# Swapping side chains on a minibinder for RaiA

A tyrosine in a loop of the target stands out at this site, with a phenylalanine, a valine and an isoleucine of the binder gathered around it. The target is the ribosome-associated translation inhibitor RaiA from a Bdellovibrionales bacterium, and the binder is a helical protein of 72 residues. All structures and binding effects here are computed, not measured.

Target sequence: MFHYQIDFPDSQVSPAVKERIEDELNELGNQYTYITSCHIAVRIPHKHKGRPFFHIHVKLEVPGKTFVIDREPETREEHRDVYLALRDTFDILERKLRKHNQKLKNHMHHKEAI

Starting binder: MTEFEKFLKKFPNVKKNFTEKQLKELAIEYDAFRKKVLKMIGKKPNPKIEMEIRVYFTILIVNPKIKKLKSQ

Computed backbone of the complex, before any changes:
């Protein structure tokens, strides 16, 4: 397994959420075996009345590129559920990795043709 | 350390998906792939080129093999 770190800066560590992130990282790492490291922070930047909103910050390292998800997430009602926030975050990561793979494959086919 | 051993150390998610027999076969494939790429680009190996070879080998050879194993 590639090196990873999971932080909960604004709350107590949730073993269930940590396990879900580890499962997602394991699946992603099997699909994209060139991942070298990942840092994930589960944040609660706006604690108001009612349930909190969750912000997921990610820094994922591959050779020659770093993928970052740290834009302020929208205050969507779905992001009061940490598991939906995680699903959305990992969907974005996978799309970025898929695009990167296609770019690398296209580059390789160009070299082969020349 | 061989270039294949360096490859496995750099990408630990590769090794965990294969048996020792499969890794020995993969080592042979890696050496052949590496030689082909080096001949095609016509350059002396250096750390940047070795990393590119590693990444291309994961995308073109390793990841499809893992996907096939999971679908069976």
């Amino acid at each position: 397994m590639f090196h990873y770190q999971i932080d909960f800066p604004d709350s107590q560590v949730s073993p269930a959420v940590k396990e879900r992130i580890e499962d997602e990282l394991n699946e992603l790492g099997n699909q994209y075996t060139y991942i070298t490291s990942c840092h994930i922070a589960v944040r609660i930047p706006h604690k108001h009345k009612g349930r909190p909103f969750f912000h997921i910050h990610v820094k994922l390292e591959v050779p020659g590129k770093t993928f970052v998800i740290d834009r302020e997430p929208e205050t969507r009602e779905e992001h009061r559920d940490v598991y939906l926030a995680l699903r959305d975050t990992f969907d974005i990561l996978e799309r970025k990795l898929r695009k990167h793979n296609q770019k690398l494959k296209n580059h390789m086919h160009h070299k082969e043709a020349i | 350390m061989t270039e294949f051993e360096k490859f496995l150390k750099k990408f630990p998610n590769v090794k965990k998906n294969f048996t020792e027999k499969q890794l020995k076969e993969l080592a042979i494939e890696y050496d052949a792939f590496r030689k082909k790429v080096l001949k095609m680009i016509g350059k002396k190996p250096n750390p940047k080129i070795e990393m590119e070879i590693r990444v291309y080998f994961t995308i073109l050879i390793v990841n499809p093999k893992i996907k096939k194993l999971k679908s069976q």

That tyrosine is the target's Tyr34. Binder helix 2 meets the target's N-terminus and the stretch from Asn26 to Thr33, while binder helix 4 crosses Tyr34 and reaches the target helix bearing Leu104 and Met108. Each mutant is made from, and compared with, the best design so far.

## T58I

As far as predicted binding goes, T58I is strongly detrimental. The binder's Thr58, in helix 4, only grazes target Thr33 and Tyr34. Isoleucine replaces its hydroxyl with a larger nonpolar group and rests against Tyr34, but binder Val55 loses that ring, Val14 leaves target Thr33, and Asn17 loses its hydrogen bond to target Asn30. The local gain seems to unsettle the surrounding fit, and Thr58 stays.

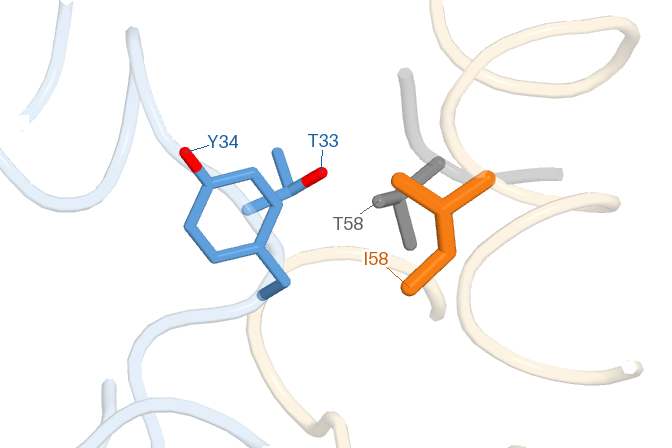
T58I beside target Thr33 and Tyr34, with the old side chain gray, the new one orange and target residues blue. In every panel, a dashed line is a polar contact in that particular model; the text follows the consensus of the predictions, so the two can differ.

## N63L

The short version for N63L: likely no change in predicted binding. Asn63, in binder helix 4, hydrogen-bonds to target Thr33 and the backbone of Gln31. Leucine's side chain cannot make these bonds and leans on Thr33 instead, while binder Asn13 takes over from Asn17 in bonding to target Asn30. The gains and losses may cancel. The swap is not kept.

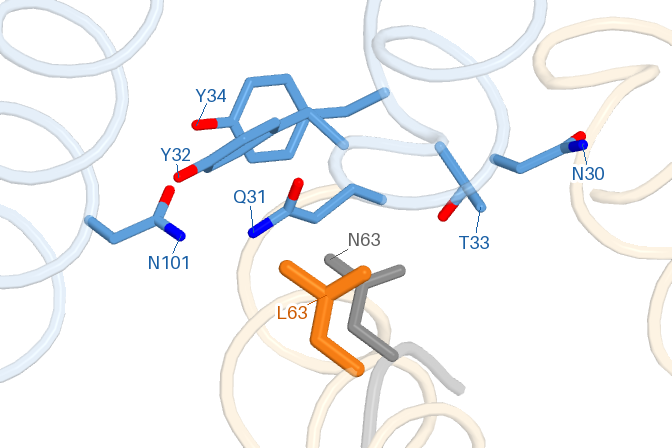
N63L among target residues including Gln31, Tyr32 and Thr33.

## N17R and L60V

If N17R and L60V are tested together, they are expected to fall far behind the best design so far. Beforehand, binder Asn17 in helix 2 bonds to target Asn30, and Leu60 in helix 4 touches target Met108. The mutant cannot be placed reliably on the target and is dropped. Arginine may be too long for the polar contact, or valine too short for the nonpolar one.

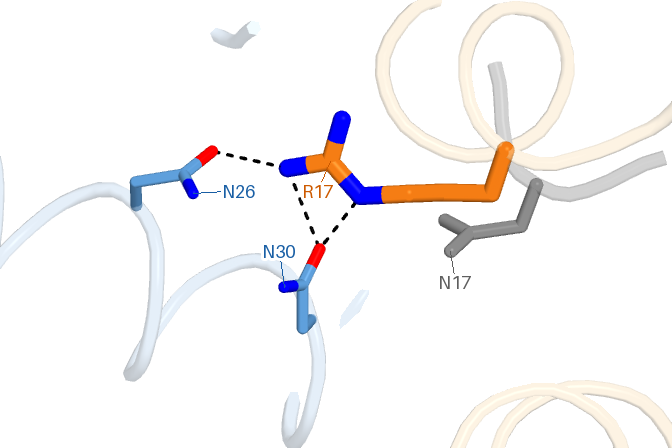
N17R near target Asn26 and Asn30.

## K70R

Introducing K70R increases the binder's predicted affinity. Lys70, near the end of binder helix 4, forms a salt bridge with target Glu27, and arginine preserves it with no change in contacts elsewhere. Its flat guanidinium group can present two hydrogen-bond donors to a carboxylate, which may make for a better pairing. This mutant becomes the best design so far.

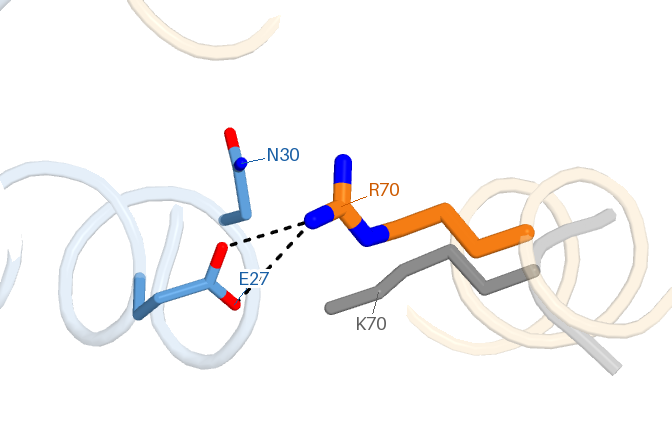
K70R with target Glu27 and Asn30.

## N17I

For modelled binding, N17I is very harmful. Isoleucine still touches target Asn30 but cannot hydrogen-bond to it as binder Asn17 does. Nearby, binder Pro12 comes away from target Met1 and Phe2, and Asn13 trades its contact with target Thr33 for a bond to the Gly29 backbone. A small polar partner for Asn30 probably helps seat helix 2, and Asn17 is retained.

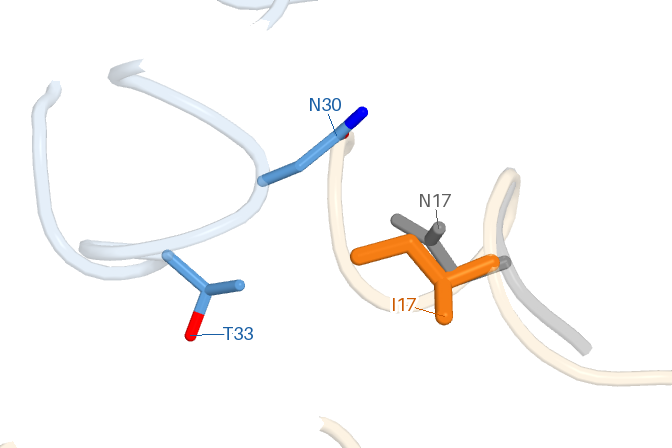
N17I beside target Asn30 and Thr33.

## V14L and I66V

In short, V14L with I66V is predicted to bind much worse. Binder Val14, in helix 2, sits against target Thr33, while Ile66 in helix 4 only brushes target Asn30 and Thr33. No dependable complex emerges for the pair, so it is discarded. Enlarging one side chain and shrinking the other may spoil the fit around Thr33, though their effects cannot be separated.

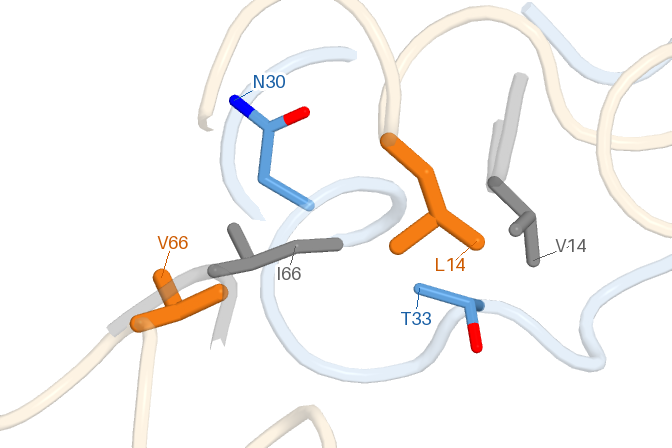
V14L and I66V around target Asn30 and Thr33.

## N13F and V55W

A mutant carrying N13F and V55W should, by prediction, trail the best design so far by a wide margin. Binder Asn13 hydrogen-bonds to the backbone of target Phe2, and binder Val55 fits against target Tyr34 and Pro63. The mutant's placement is uncertain. Phenylalanine lacks the amide for that bond, and either large ring could crowd its surroundings. Neither swap is kept.

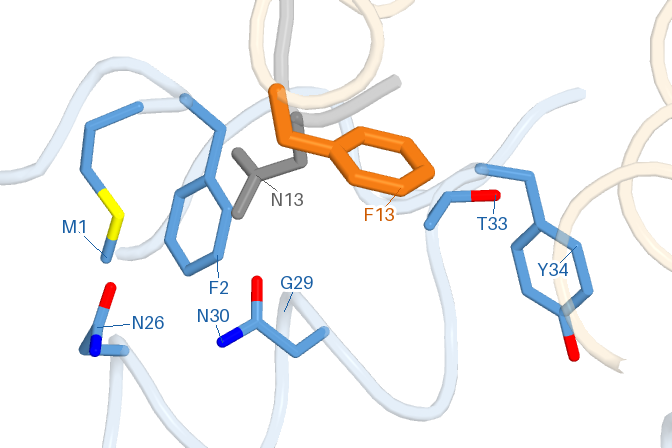
N13F, with the mutant laid onto the earlier design's pose, near target Met1, Phe2, Gly29 and Thr33.

## T58Q and R70K

Introducing T58Q and R70K sharply lowers computed affinity, and no trustworthy arrangement of the complex results. R70K merely restores the starting partner for target Glu27, so this mutant is the starting binder plus T58Q. That points to glutamine, which may be too long for the spot where binder Thr58 skims target Thr33 and Tyr34. The pair is rejected.

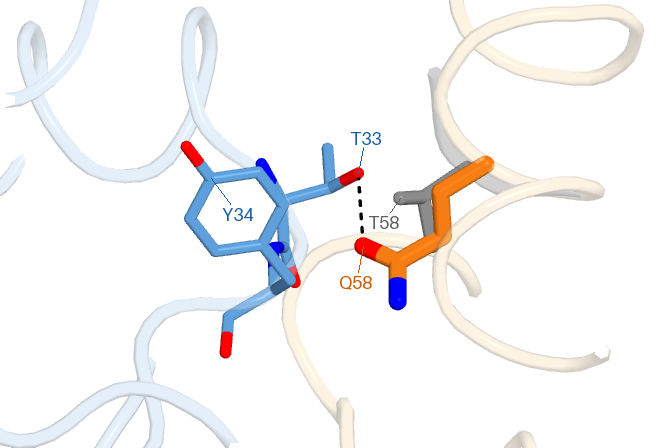
T58Q beside target Thr33 and Tyr34.

## M40I and R70K

Where predicted binding is concerned, M40I with R70K is detrimental. Position 40, in binder helix 3, touches target Glu112 as either methionine or isoleucine, and position 70 keeps its salt bridge to target Glu27. The contacts therefore do not explain the decline. Undoing the earlier arginine gain could account for it, leaving isoleucine's role unclear. Met40 and Arg70 remain.

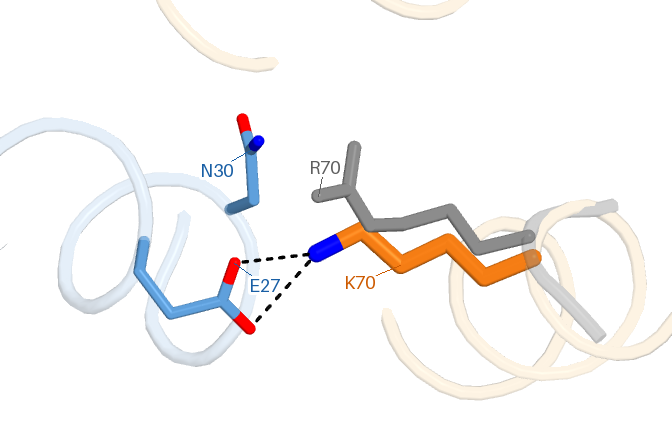
R70K with target Glu27 and Asn30.

## K10H and K16S

The short version for K10H with K16S: better predicted binding. Position 10, in binder helix 1, scarcely reaches target Thr36 before or after. In helix 2, Lys16 hydrogen-bonds to target Asn26, whereas serine has no lasting partner. Binder Phe11 gains contact with target Thr33 as Asn13 loses it, and binder Glu52 loses a salt bridge to target Lys111.

These contacts offer no clear explanation, although shedding two positive charges might contribute. Both swaps are carried forward.

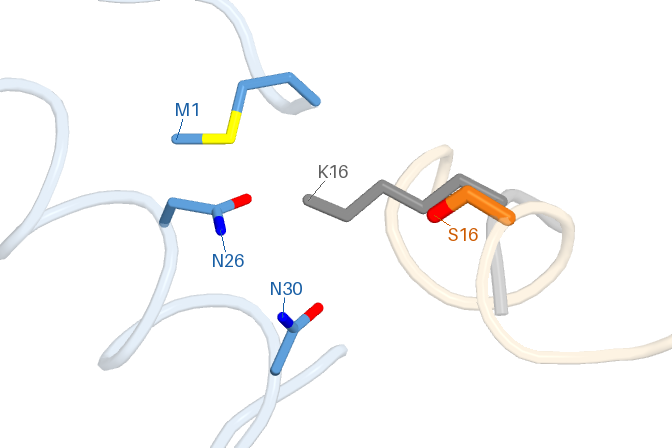
K16S near target Met1, Asn26 and Asn30.

## P12S and M40F

Put to the test, P12S with M40F is expected to finish far behind the best design so far. Binder Pro12 lies against target Met1, and binder Met40 against target Glu112. The mutant has no convincing docked position and is set aside. Serine may loosen the start of helix 2, or a rigid phenyl ring may fit poorly where flexible methionine adapts.

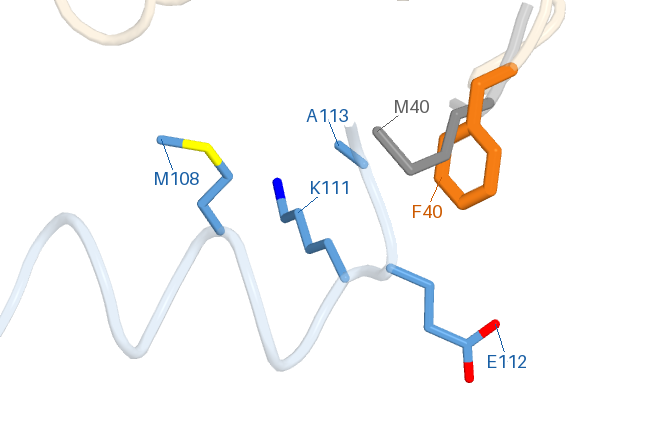
M40F near target Met108, Lys111, Glu112 and Ala113.

## L60Q and N63L

Bringing L60Q and N63L into the binder greatly reduces its predicted affinity and leaves its position on the target unresolved. The swaps remove a nonpolar partner for target Met108 and the amide that bonds to target Gln31 and Thr33. Since N63L alone is neutral in the starting binder, suspicion falls on the polar glutamine at 60, though the combination could matter. Both are dropped.

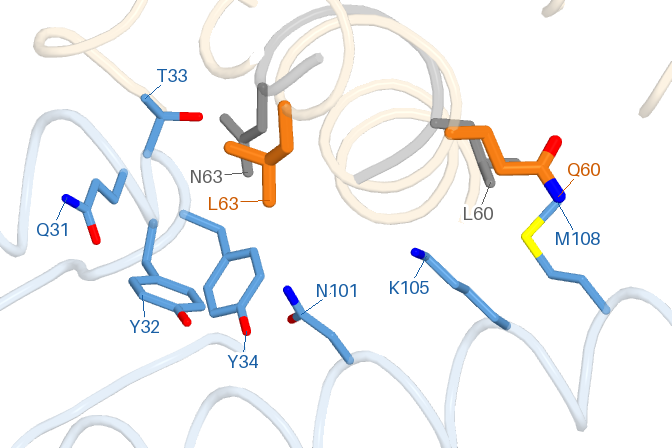
N63L and L60Q with target residues including Gln31, Thr33, Lys105 and Met108.

## N13S and Y56A

As far as computed binding goes, N13S with Y56A is neutral. Serine at binder position 13 keeps the bond to the target's Phe2 backbone, and touches Thr33 in place of Met1 and Gly29. In helix 4, trimming Tyr56 to alanine loses target Leu104 but retains Met108. New contacts may compensate, including a backbone bond from binder Pro12 to target Met1 and the restored salt bridge from Glu52 to target Lys111. The pair is not adopted.

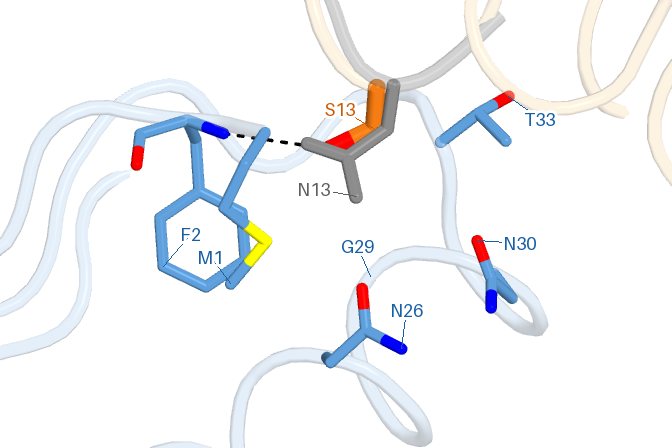
N13S near target Met1, Phe2, Gly29 and Thr33.

## N17E

The brief forecast for N17E: likely much worse binding. Binder Asn17 can both donate and accept hydrogen bonds opposite target Asn30, whereas glutamate is longer, charged and only an acceptor. The modelled complex is too uncertain to show new contacts. Alongside the isoleucine and arginine mutants, this suggests a preference for a short, neutral, polar side chain. Asn17 stays.

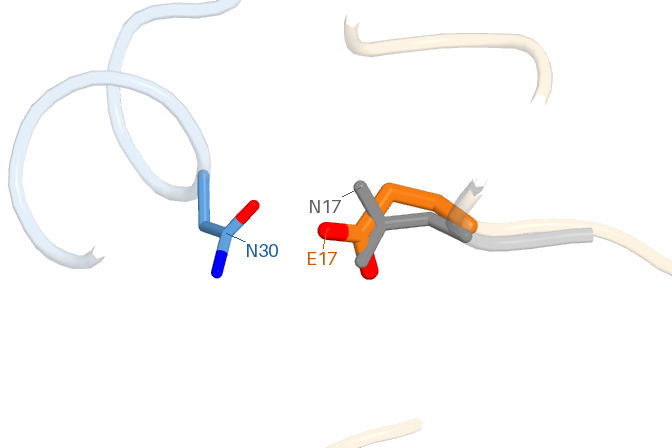
N17E opposite target Asn30.

## S16E and N63D

If S16E and N63D are tested together, they are predicted to come out ahead of the best design so far. Binder Ser16 has no stable partner, but glutamate reaches the backbone of target Met1 and hydrogen-bonds to it. Binder Asp63 keeps the bond to target Thr33, exchanges the Gln31 backbone for that of Thr33, and adds contact with Tyr32.

Carboxylates are good acceptors for backbone NH groups, which may explain the gain, but neither swap is isolated. Both are carried forward.

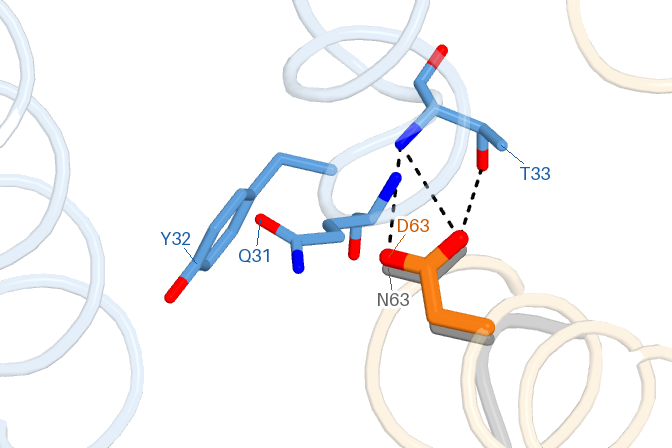
N63D beside target Gln31, Tyr32 and Thr33.

## P12A and F33E

Introducing P12A and F33E causes a large fall in modelled affinity. Alanine loses binder Pro12's contact with target Met1. Phe33, in binder helix 3, by now only skirts target Met108, and glutamate finds no steady partner. Binder Tyr56 also loses a bond to the target's Leu104 backbone, and Asp63 leaves target Tyr32. Either swap might disturb the binder's own shape, and neither is kept.

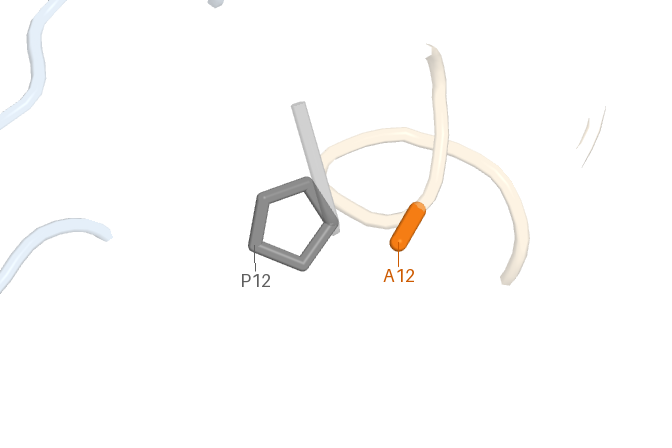
P12A, with the old binder laid onto the new pose and no target residue near enough to draw.

## T58N and I66Y

For predicted binding, T58N with I66Y is highly detrimental. Binder Thr58 now rests on target Tyr34, while Ile66 lies just at the edge of target Asn30 and Thr33. No reliable binding geometry is found, and the pair is discarded. Asparagine lacks threonine's methyl group and tyrosine adds bulk, so either could upset the fit against this loop.

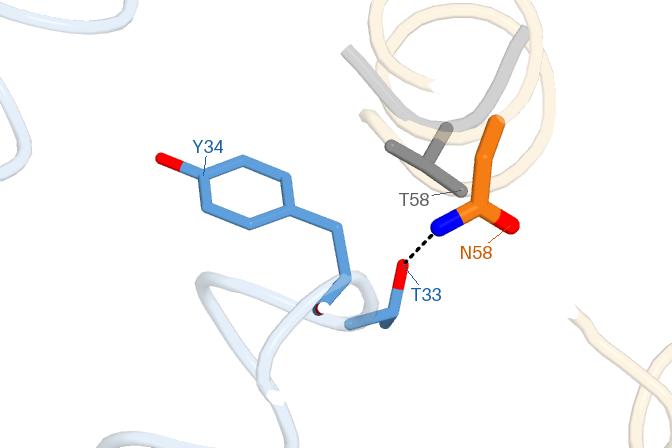
T58N beside target Thr33 and Tyr34.

## Y56W

The short version for Y56W: no change in binding is expected. Like binder Tyr56, tryptophan hydrogen-bonds to the target's Leu104 backbone and lies against Leu104 and Met108. Its larger ring also reaches target His107 and Lys111, and binder Ile41 picks up Lys111 too. The added contacts may be too peripheral to help, and Tyr56 is retained.

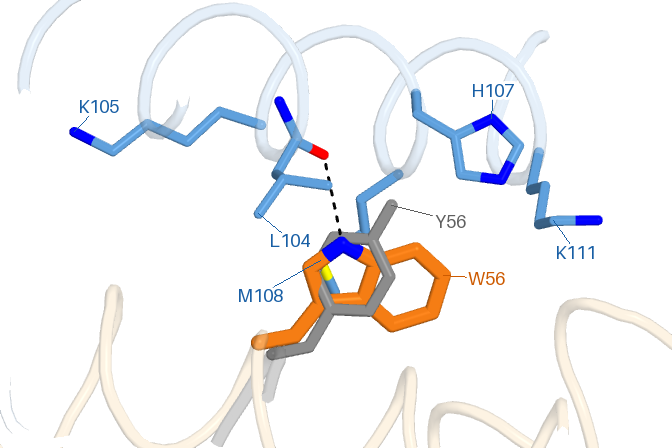
Y56W with target Leu104, Lys105, His107, Met108 and Lys111.

## The final design: K10H, K16E, N63D and K70R

The best design overall is the mutant made with S16E and N63D: MTEFEKFLKHFPNVKENFTEKQLKELAIEYDAFRKKVLKMIGKKPNPKIEMEIRVYFTILIVDPKIKKLRSQ

It is predicted to bind far better than the starting binder, and its interface is modelled with confidence.

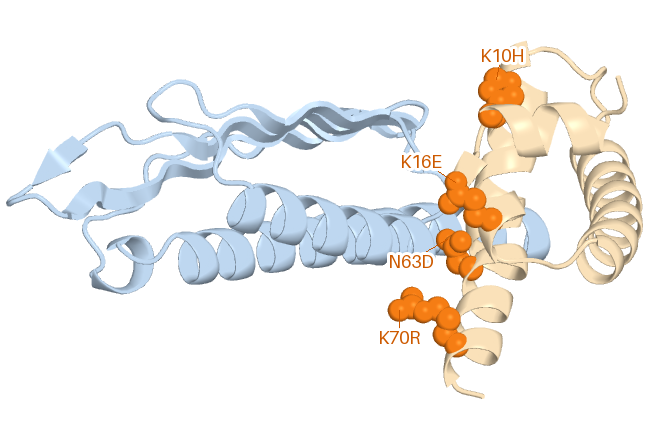
The whole final complex, with the target pale blue, the binder pale orange and the side chains changed by K10H, K16E, N63D and K70R as orange spheres.

## What RaiA wants from a binder

The predictions favor a close nonpolar fit around target Tyr34 and Pro63, supplied by binder Phe11, Met51, Val55 and Ile59, with a small threonine at 58. Binder Ile59, Leu60 and Tyr56 cover the target's helix around Leu104, Lys105 and Met108. Position 56 looks tolerant, accepting tryptophan or, together with N13S, alanine.

Around this core they favor polar partners: asparagine at 17 for target Asn30, a small hydrogen-bonding residue at 13 for the target's Phe2 backbone, and arginine over lysine at 70 for target Glu27. Glu16 and Asp63, both bonding to target backbone, are supported as a pair, while His10 has no separate evidence.

The clearest things to avoid are isoleucine or glutamine at 58 and isoleucine or glutamate at 17. Paired swaps also argue, less directly, against replacing Pro12 or Leu60 and against adding bulk at 13, 14, 55 or 66.